The target is the bacteriophage T5 Orf172 DNA-binding domain-containing protein.

Target sequence: MESGIYIVTLNNEASTSVNAHDPRIADRCIRVNRANCKIGKAKDLEARKKNYFTTFGEANVNFRILARLANIEVAETAIKAKLIHFRIRGTTGRPNEWLENIQAEEVIGVVLQTLKDLERMGRITIQSWGINTTNF

Starting antibody Fv, with VH and VL each numbered sequentially: VH: EVQLQESGPGLAKPSQTLSLTCSVTGSSVTFVKINWIRKFPGNKLEYMGYIFGLFVKDYNPSLKSQISITRDTSKNHYYLQLNSVTTEDTATYYCARANFFNDYFAVWGTGTTVTVSS VL: DIVLTQSPASLPVSLGQRATISCRASKSAQSQGKNYIHWYQQKPGQPPKPLIYLASNLFSGVPARFSGSGSGTDFTLNIHPVEEEDAATYYCQHSLQVPLTFGGGTKLEIK

Predicted starting complex, target first:
Amino acid sequence: MESGIYIVTLNNEASTSVNAHDPRIADRCIRVNRANCKIGKAKDLEARKKNYFTTFGEANVNFRILARLANIEVAETAIKAKLIHFRIRGTTGRPNEWLENIQAEEVIGVVLQTLKDLERMGRITIQSWGINTTNF
Amino acid sequence: EVQLQESGPGLAKPSQTLSLTCSVTGSSVTFVKINWIRKFPGNKLEYMGYIFGLFVKDYNPSLKSQISITRDTSKNHYYLQLNSVTTEDTATYYCARANFFNDYFAVWGTGTTVTVSS
Amino acid sequence: DIVLTQSPASLPVSLGQRATISCRASKSAQSQGKNYIHWYQQKPGQPPKPLIYLASNLFSGVPARFSGSGSGTDFTLNIHPVEEEDAATYYCQHSLQVPLTFGGGTKLEIK
């Protein structure tokens, strides 16, 4: 069981409710497609990936581990603060964790820089990077 | 590999805005962090700031009120703007690619010299 | 800001001898076991060239006569044996936090 920070992107062109698996609330939830992405944390990255497969279908989900670390709450809090302006706001006006109007590549950059800065400050310890870093 | 080349006006007058360009060429790089460093007469180096992607940037606090670093992905160009220059801004300006995780400067441009005088 | 103080400012040395360049940081450059100090060589008319990263690791293609050591606040670049092509100005740099800063430089001269 490994904890960390991840990004999810989608392949579906037609928008899908973020709660598509629960028909009682699916119509009330924001809808997402390949133009969107989400940053998340998990104490068990493999189990979290499977939850996305259940919601969106395995063929539609690209789940990428960005970093493995224990102190995921500190990491996610800092990342969310930097991405607040890209969070989708539904009809209630409340920000969702899903993002719009930003490319996944730019979001990954925000996450990696934030995590690196936190590590240098001694607030987190990166156990491993989940992306290929040999070309940085 | 990645190659960097600075360009700029060579000469500027006090109170003007200095505009420099860093042109980046080479193999594909998704997460390039571009930094600006200048070297004064007398050989002192000063870190000016960085940009990573379109939105992630930070500046030397001593320059924060004057400096802007931006990127144009269509041309793979990076820009440095320094407002309200004085003769103390006379320097050779470098752009440099840092190793992302350790922030040592692995690749430097050749530099462009700017003289600020009346 | 972290201030890096290099000494000496000028270092005349004979061919084949050892050159020792000091870099002292005003605050520790160490975090979580890594020392964020790097060394560069700059010859006239050229941009700086990386030599050492993280205090002691040789950059690819750098001759083994270059070595780096130190931790915390005190760091050293050693060149042994000194060769003609080593005549240059040497800078240390920290990367613990913004602003990144450089030492004032050490000019190595072959006498």
């Amino acid at each position: 069981m490994e904890s960390g920070i991840y990004i999810v992107t989608l392949n579906n062109e037609a928008s899908t409710s973020v709660n598509a698996h629960d028909p009682r609330i699916a119509d009330r939830c924001i809808r997402v497609n390949r133009a969107n992405c989400k940053i998340g944390k998990a104490k068990d990255l493999e189990a979290r990936k499977k939850n996305y497969f259940t919601t969106f279908g395995e063929a539609n989900v690209n789940f990428r581990i960005l970093a493995r670390l224990a102190n995921i709450e500190v990491a996610e809090t800092a990342i969310k603060a930097k991405l607040i302006h890209f969070r989708i706001r539904g009809t209630t006006g409340r920000p969702n964790e899903w993002l719009e109007n930003i490319q996944a590549e730019e979001v990954i950059g925000v996450v990696l820089q934030t995590l690196k800065d936190l590590e240098r400050m001694g607030r987190i310890t990166i156990q491993s990077w989940g992306i290929n870093t040999t070309n940085f | 590999e990645v190659q960097l080349q600075e360009s700029g006006p060579g000469l500027a007058k006090p109170s003007q805005t200095l505009s420099l360009t860093c042109s980046v060429t080479g193999s594909s790089v998704t997460f390039v962090k571009i930094n600006w460093i200048r070297k004064f007469p007398g050989n002192k180096l000063e870190y000016m700031g960085y940009i990573f992607g379109l939105f992630v940037k930070d500046y030397n606090p001593s320059l924060k009120s004057q400096i802007s670093i931006t990127r144009d992905t269509s041309k793979n160009h990076y820009y440095l703007q320094l407002n309200s220059v004085t003769t103390e801004d006379t320097a050779t300006y470098y752009c440099a690619r840092a190793n992302f995780f350790n922030d040592y400067f692995a690749v430097w441009g050749t530099g462009t010299t700017v003289t600020v005088s009346s | 800001d972290i201030v890096l103080t290099q000494s000496p400012a000028s270092l005349p040395v004979s061919l084949g001898q050892r050159a020792t360049i000091s870099c002292r940081a005003s605050k520790s450059a160490q975090s979580q076991g890594k020392n964020y100090i790097h060394w560069y060589q700059q010859k006239p008319g050229q941009p700086p060239k990386p030599l050492i990263y993280l205090a002691s690791n040789l950059f690819s293609g750098v001759p083994a006569r270059f070595s780096g050591s130190g931790s915390g606040t005190d760091f050293t670049l050693n060149i042994h044996p000194v060769e003609e092509e080593d005549a240059a100005t040497y800078y240390c740099q920290h990367s613990l936090q913004v602003p990144l800063t450089f030492g004032g430089g050490t000019k190595l001269e072959i006498k």

All structures and binding effects here are computed rather than measured, so they may be mistaken.

Trial 1 made VH F100Y and VL Y36S in the starting design, the first reference. VH F100 lay against target L112, Q113, K116 and F136, and VL Y36 against R120. The modelled interaction became much weaker. No reliable pose emerged, so contacts could not explain the loss.

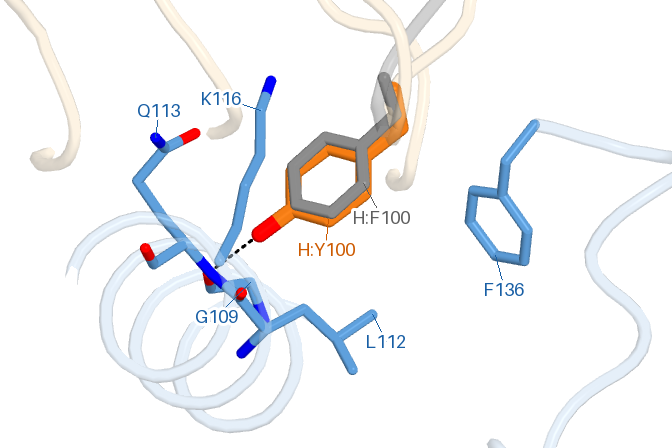
VH F100Y near target L112, Q113, K116 and F136, with the old side chain gray, the new one orange and the target's residues blue. These views use one predicted model apiece and draw its polar contacts as dashes; the text counts only contacts that most of the models share.

Trial 2 paired VH Y50R with VL S31T. The tyrosine rested on target Q113, and the serine hydrogen-bonded to the R120 backbone. The pair weakened the modelled interaction. The arginine formed a salt bridge with target D117, but the threonine touched R120 without the hydrogen bond. The new charge pair apparently did not repay what was lost.

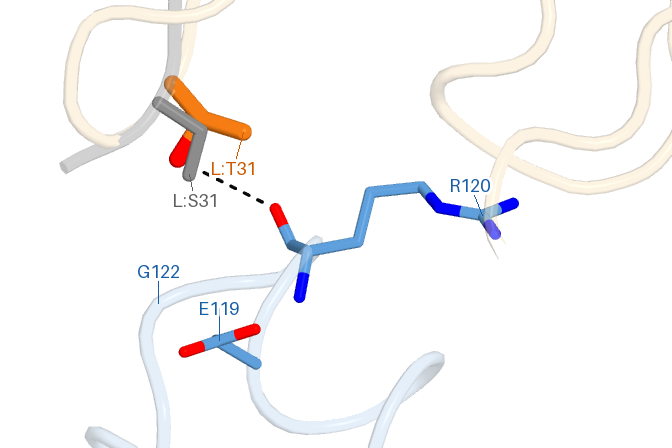
VL S31T beside target E119, R120 and G122.

Trial 3 tried VH F31L and F55L, replacing rings that touched target E105 and F136, and F86, I102 and E106, respectively. The modelled interaction grew stronger, and this became the reference. VH L31 traded E105 for I108 and G109, while VH L55 left F86 and gained a backbone hydrogen bond to E106. Leucine may fit these nonpolar helix surfaces better, though neither edit was tested alone.

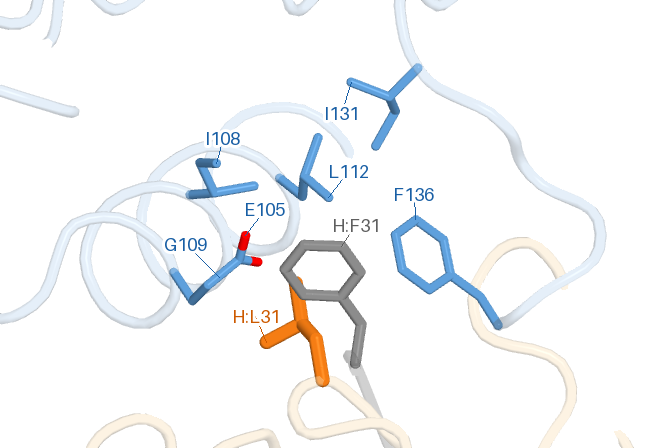
VH F31L among target E105, I108, G109, L112 and F136.

Trial 4 combined VH D103G with VL L96E. The aspartate formed salt bridges with target K116 and R120, and the leucine leaned on R120. The result was a far weaker modelled interaction. The binder adopted a different pose, with the new residues only grazing target N135 and T134. Losing both salt bridges plausibly removed an anchor.

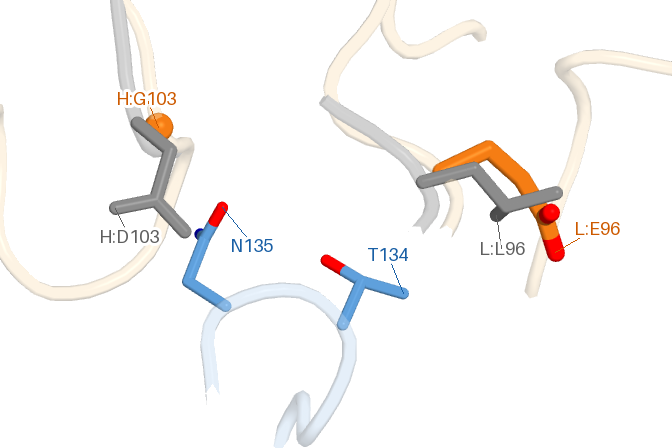
VH D103G and VL L96E near target T134 and N135, with the old binder laid onto the new pose.

In trial 5, VH L55I changed a residue touching target I102 and E106, and VH D103L replaced the partner of K116 and R120. The modelled interaction weakened sharply. The isoleucine kept its predecessor's contacts and added target F86, whereas the leucine hardly reached R120. The missing negative charge was the likelier cause.

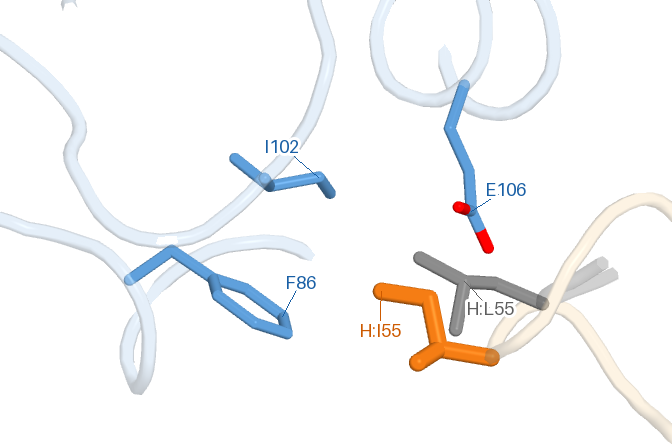
VH L55I with target F86, I102 and E106.

Trial 6 made VH Y50R and D103S, altering the ring on target Q113 and the acid between K116 and R120. A much weaker modelled interaction followed. The complex could not be placed with confidence, though removing an acid and adding a base near two positive target residues may have been unfavorable.

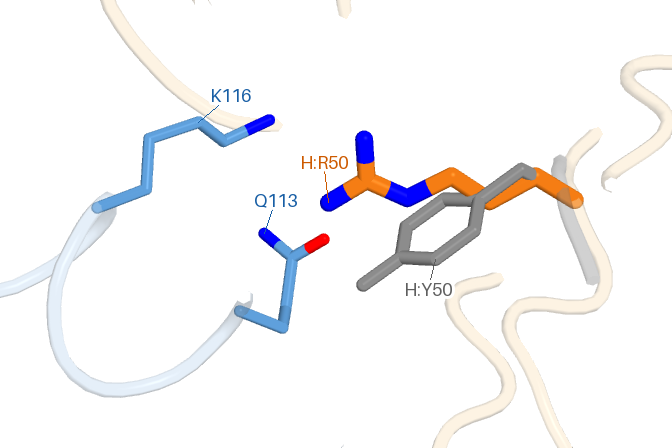
VH Y50R near target Q113 and K116, with the variant laid onto the earlier design's pose.

Trial 7 introduced VH F101Y and D103Q. The phenylalanine contacted target W129 and T133 and bonded through its backbone to R120, while the aspartate paired with K116 and R120. The modelled interaction came out weaker. The tyrosine preserved the old contacts, but the glutamine offered only a hydrogen bond to K116. That bond may have softened the loss relative to the other VH D103 replacements without matching the charge.

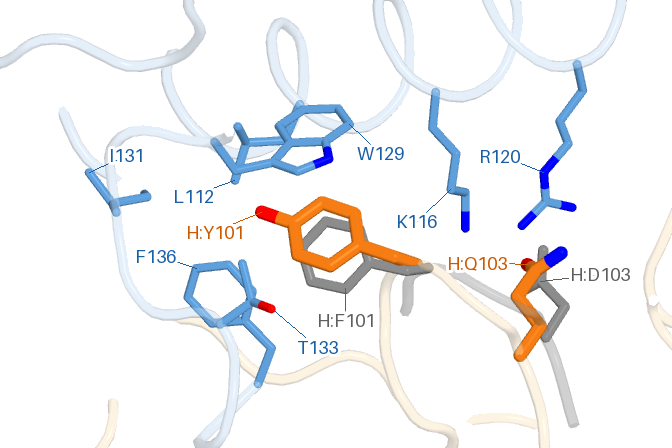
VH F101Y and D103Q with target L112, K116, R120, W129 and T133.

Trial 8 brought in VH L54T and F101K. The leucine touched target E106 and made a backbone hydrogen bond to it, and the phenylalanine sat on W129 and T133. These edits strengthened the modelled interaction and were carried into a new reference. The threonine added a second hydrogen bond to E106, while the lysine retained only W129. Elsewhere, VH K33 and R97 gained bonds to the target F136 backbone. A hydroxyl beside a glutamate makes chemical sense, but its share of the gain was not isolated.

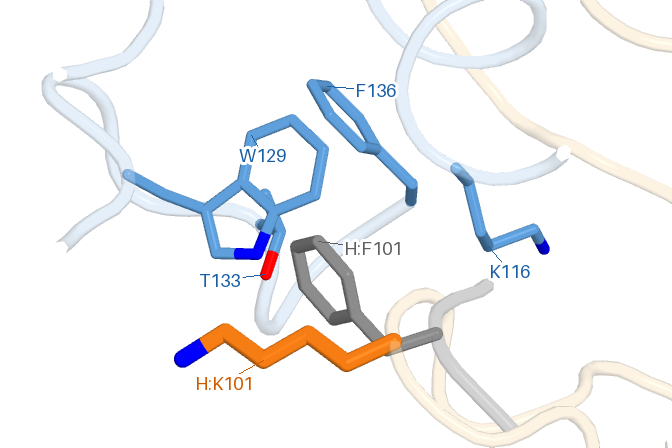
VH F101K near target K116, W129, T133 and F136.

Trial 9 tested VH F100Y with VL L96I. The phenylalanine nestled among target L112, K116, T133 and F136, with a backbone bond to K116, while the leucine only brushed R120. Here the modelled interaction was far weaker. The tyrosine reached W129 and bonded to the L112 backbone but lost the K116 bond, and the isoleucine remained peripheral. Together with trial 1, this suggested that the largely nonpolar site accommodates a hydroxyl poorly.

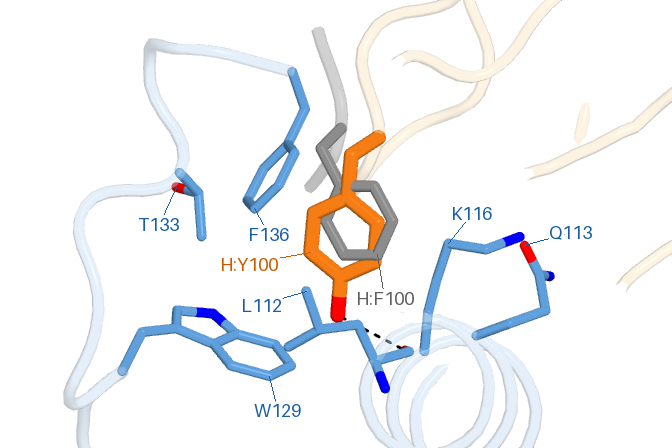
VH F100Y among target L112, Q113, K116, W129, T133 and F136.

Trial 10 put VH F100W into that same site and added VL S95R, where serine made a backbone bond to target R120. The modelled interaction was essentially unchanged, so the reference stayed. Tryptophan kept the old contacts and added W129 and a hydrogen bond to Q113. The arginine bridged to target D117 but sat near the like-charged R120, and VH K33 lost two hydrogen bonds. Gains and losses may have cancelled, and bulk alone seemed unlikely to explain the tyrosine results.

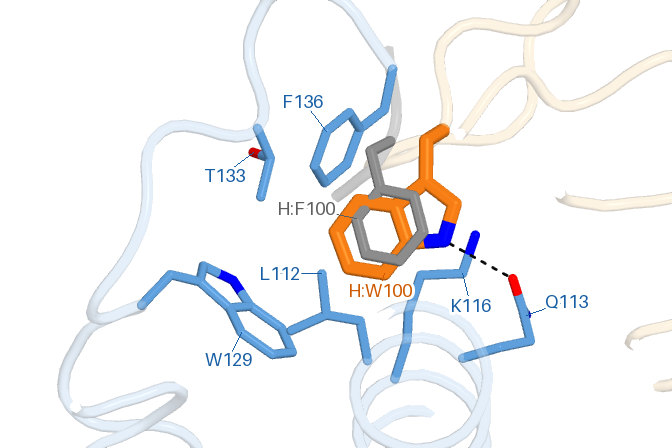
VH F100W among target L112, Q113, K116, W129, T133 and F136.

Trial 11 made VH V29I, at a contact with target N135, and VL S31E, at the hydrogen bond to the R120 backbone. The modelled interaction lost strength. The glutamate swapped that bond for a salt bridge with R120, the isoleucine scarcely met N135, and VH Y50, L55 and K101 each lost a contact. As in trial 2, serine's backbone bond may have been hard to replace.

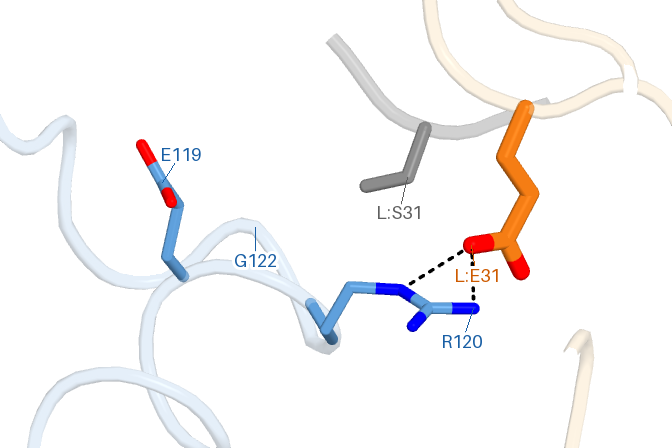
VL S31E beside target E119, R120 and G122.

Trial 12 joined VH T30Y to K33H. The threonine hydrogen-bonded to target E105, and the lysine bonded to Q113 and the F136 backbone while lying close to K116. A stronger modelled interaction made this the new reference. The tyrosine covered E105 and E106 and hydrogen-bonded to the latter. Histidine, usually neutral, kept both bonds without the like-charge pairing. Broader packing, less repulsion or both could have helped.

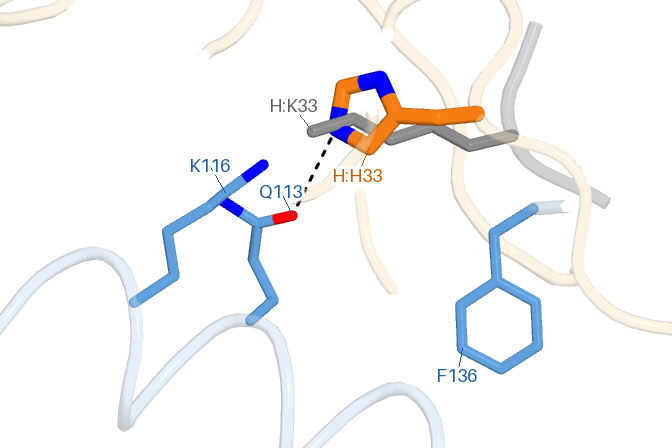
VH K33H with target Q113, K116 and F136.

Trial 13 tried VH Y30W and F52L. The tyrosine spanned target E105 and E106, bonding to E106, and the phenylalanine touched G109 and F136. This left the modelled interaction weaker. Tryptophan kept the packing without the hydrogen bond, and leucine reached only G109. Either loss could have mattered.

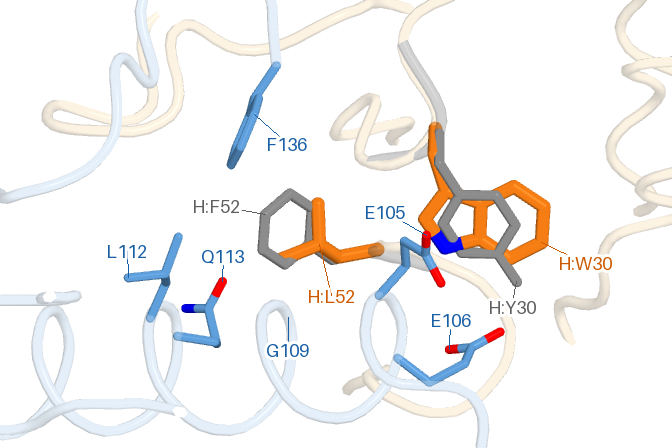
VH Y30W and F52L with target E105, E106, G109 and F136.

Trial 14 made VH V32H and G53N, at residues in only marginal contact with target F136 and E106, respectively. The modelled interaction dropped steeply in strength. The histidine stayed marginal, while the asparagine bonded to the E106 backbone and VH R71 gained a salt bridge to E106. However, VH Y30 lost E106 and VH L31 lost I108. The larger side chains may have distorted the two loops.

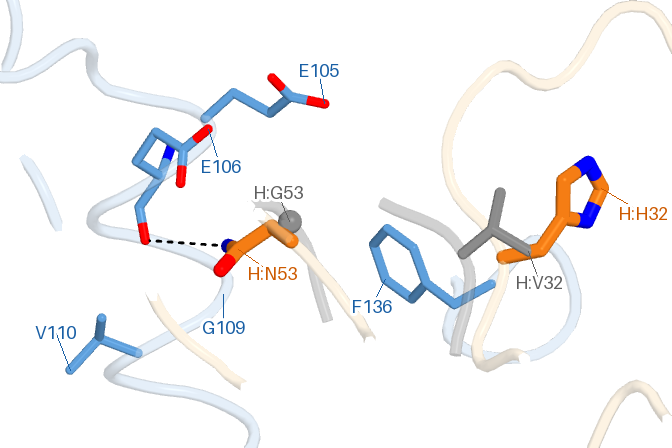
VH G53N and V32H near target E105, E106, G109, V110 and F136.

Trial 15 used VH Y30R and Y50M, replacing one ring on target E105 and E106 and another on Q113. Again the modelled interaction weakened. The arginine formed a salt bridge with E105 but abandoned E106, and the methionine made little contact with Q113. Flexible chains probably covered this helix less well than tyrosines.

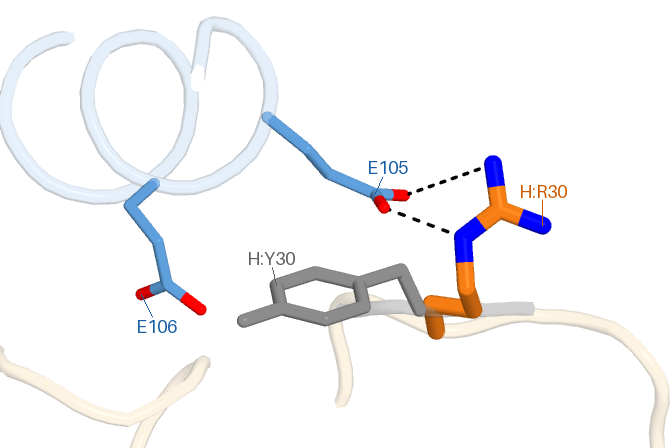
VH Y30R beside target E105 and E106.

Trial 16 combined VH F52L with K101W. The phenylalanine touched target G109 and F136, and the lysine lay on W129, with a backbone bond to R120 in this reference. The modelled interaction was weaker. Tryptophan kept those contacts and added a hydrogen bond to T133, but leucine again missed F136, as did VH R97. The repeat of trial 13 pointed toward a need for the ring at VH 52.

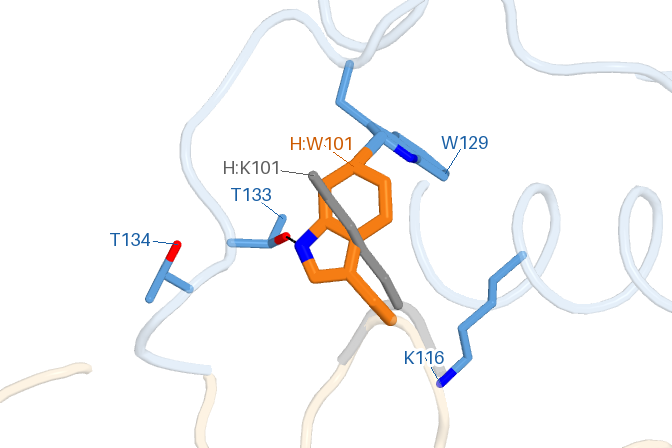
VH K101W near target K116, W129, T133 and T134.

The best design was the reference from trial 12, carrying VH T30Y, F31L, K33H, L54T, F55L and F101K. Its modelled interaction was much stronger than the starting design's, with a confidently predicted interface.

Final sequence: VH: EVQLQESGPGLAKPSQTLSLTCSVTGSSVYLVHINWIRKFPGNKLEYMGYIFGTLVKDYNPSLKSQISITRDTSKNHYYLQLNSVTTEDTATYYCARANFKNDYFAVWGTGTTVTVSS VL: DIVLTQSPASLPVSLGQRATISCRASKSAQSQGKNYIHWYQQKPGQPPKPLIYLASNLFSGVPARFSGSGSGTDFTLNIHPVEEEDAATYYCQHSLQVPLTFGGGTKLEIK

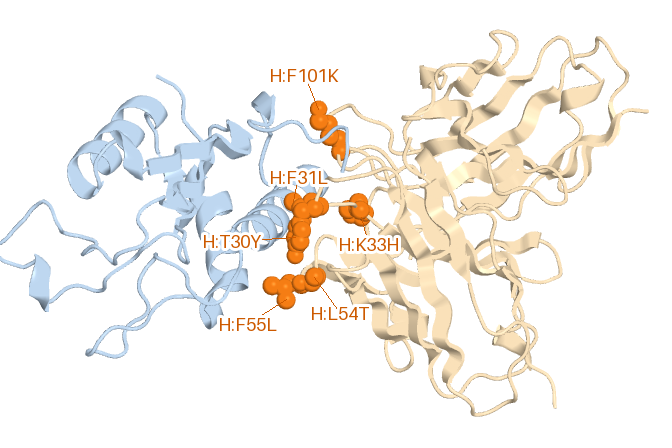
The final complex, with the target pale blue, the binder pale orange and side chains that differ from the start as orange spheres.

Although edits always came in pairs, the predictions most consistently favored an acid at VH 103, facing target K116 and R120. They also favored phenylalanine at VH 100, among target L112, W129 and F136, with tryptophan apparently tolerated. Along the target helix, they favored tyrosine and threonine at VH 30 and 54 to hydrogen-bond with E106, and leucines at VH 31 and 55 against nonpolar patches. Phenylalanine at VH 52 suited target G109 and F136, while tyrosine at VH 50 and histidine at VH 33 suited Q113. Serine at VL 31 held the target R120 backbone, and VH 101 did not need a ring to reach W129.

The predictions argued against removing the VH 103 charge, putting tyrosine at VH 100, shrinking VH 52 or enlarging VH 32 and 53 together. They also discouraged trading existing packing and hydrogen bonds for new salt bridges, since no variant that gained one strengthened the modelled interaction.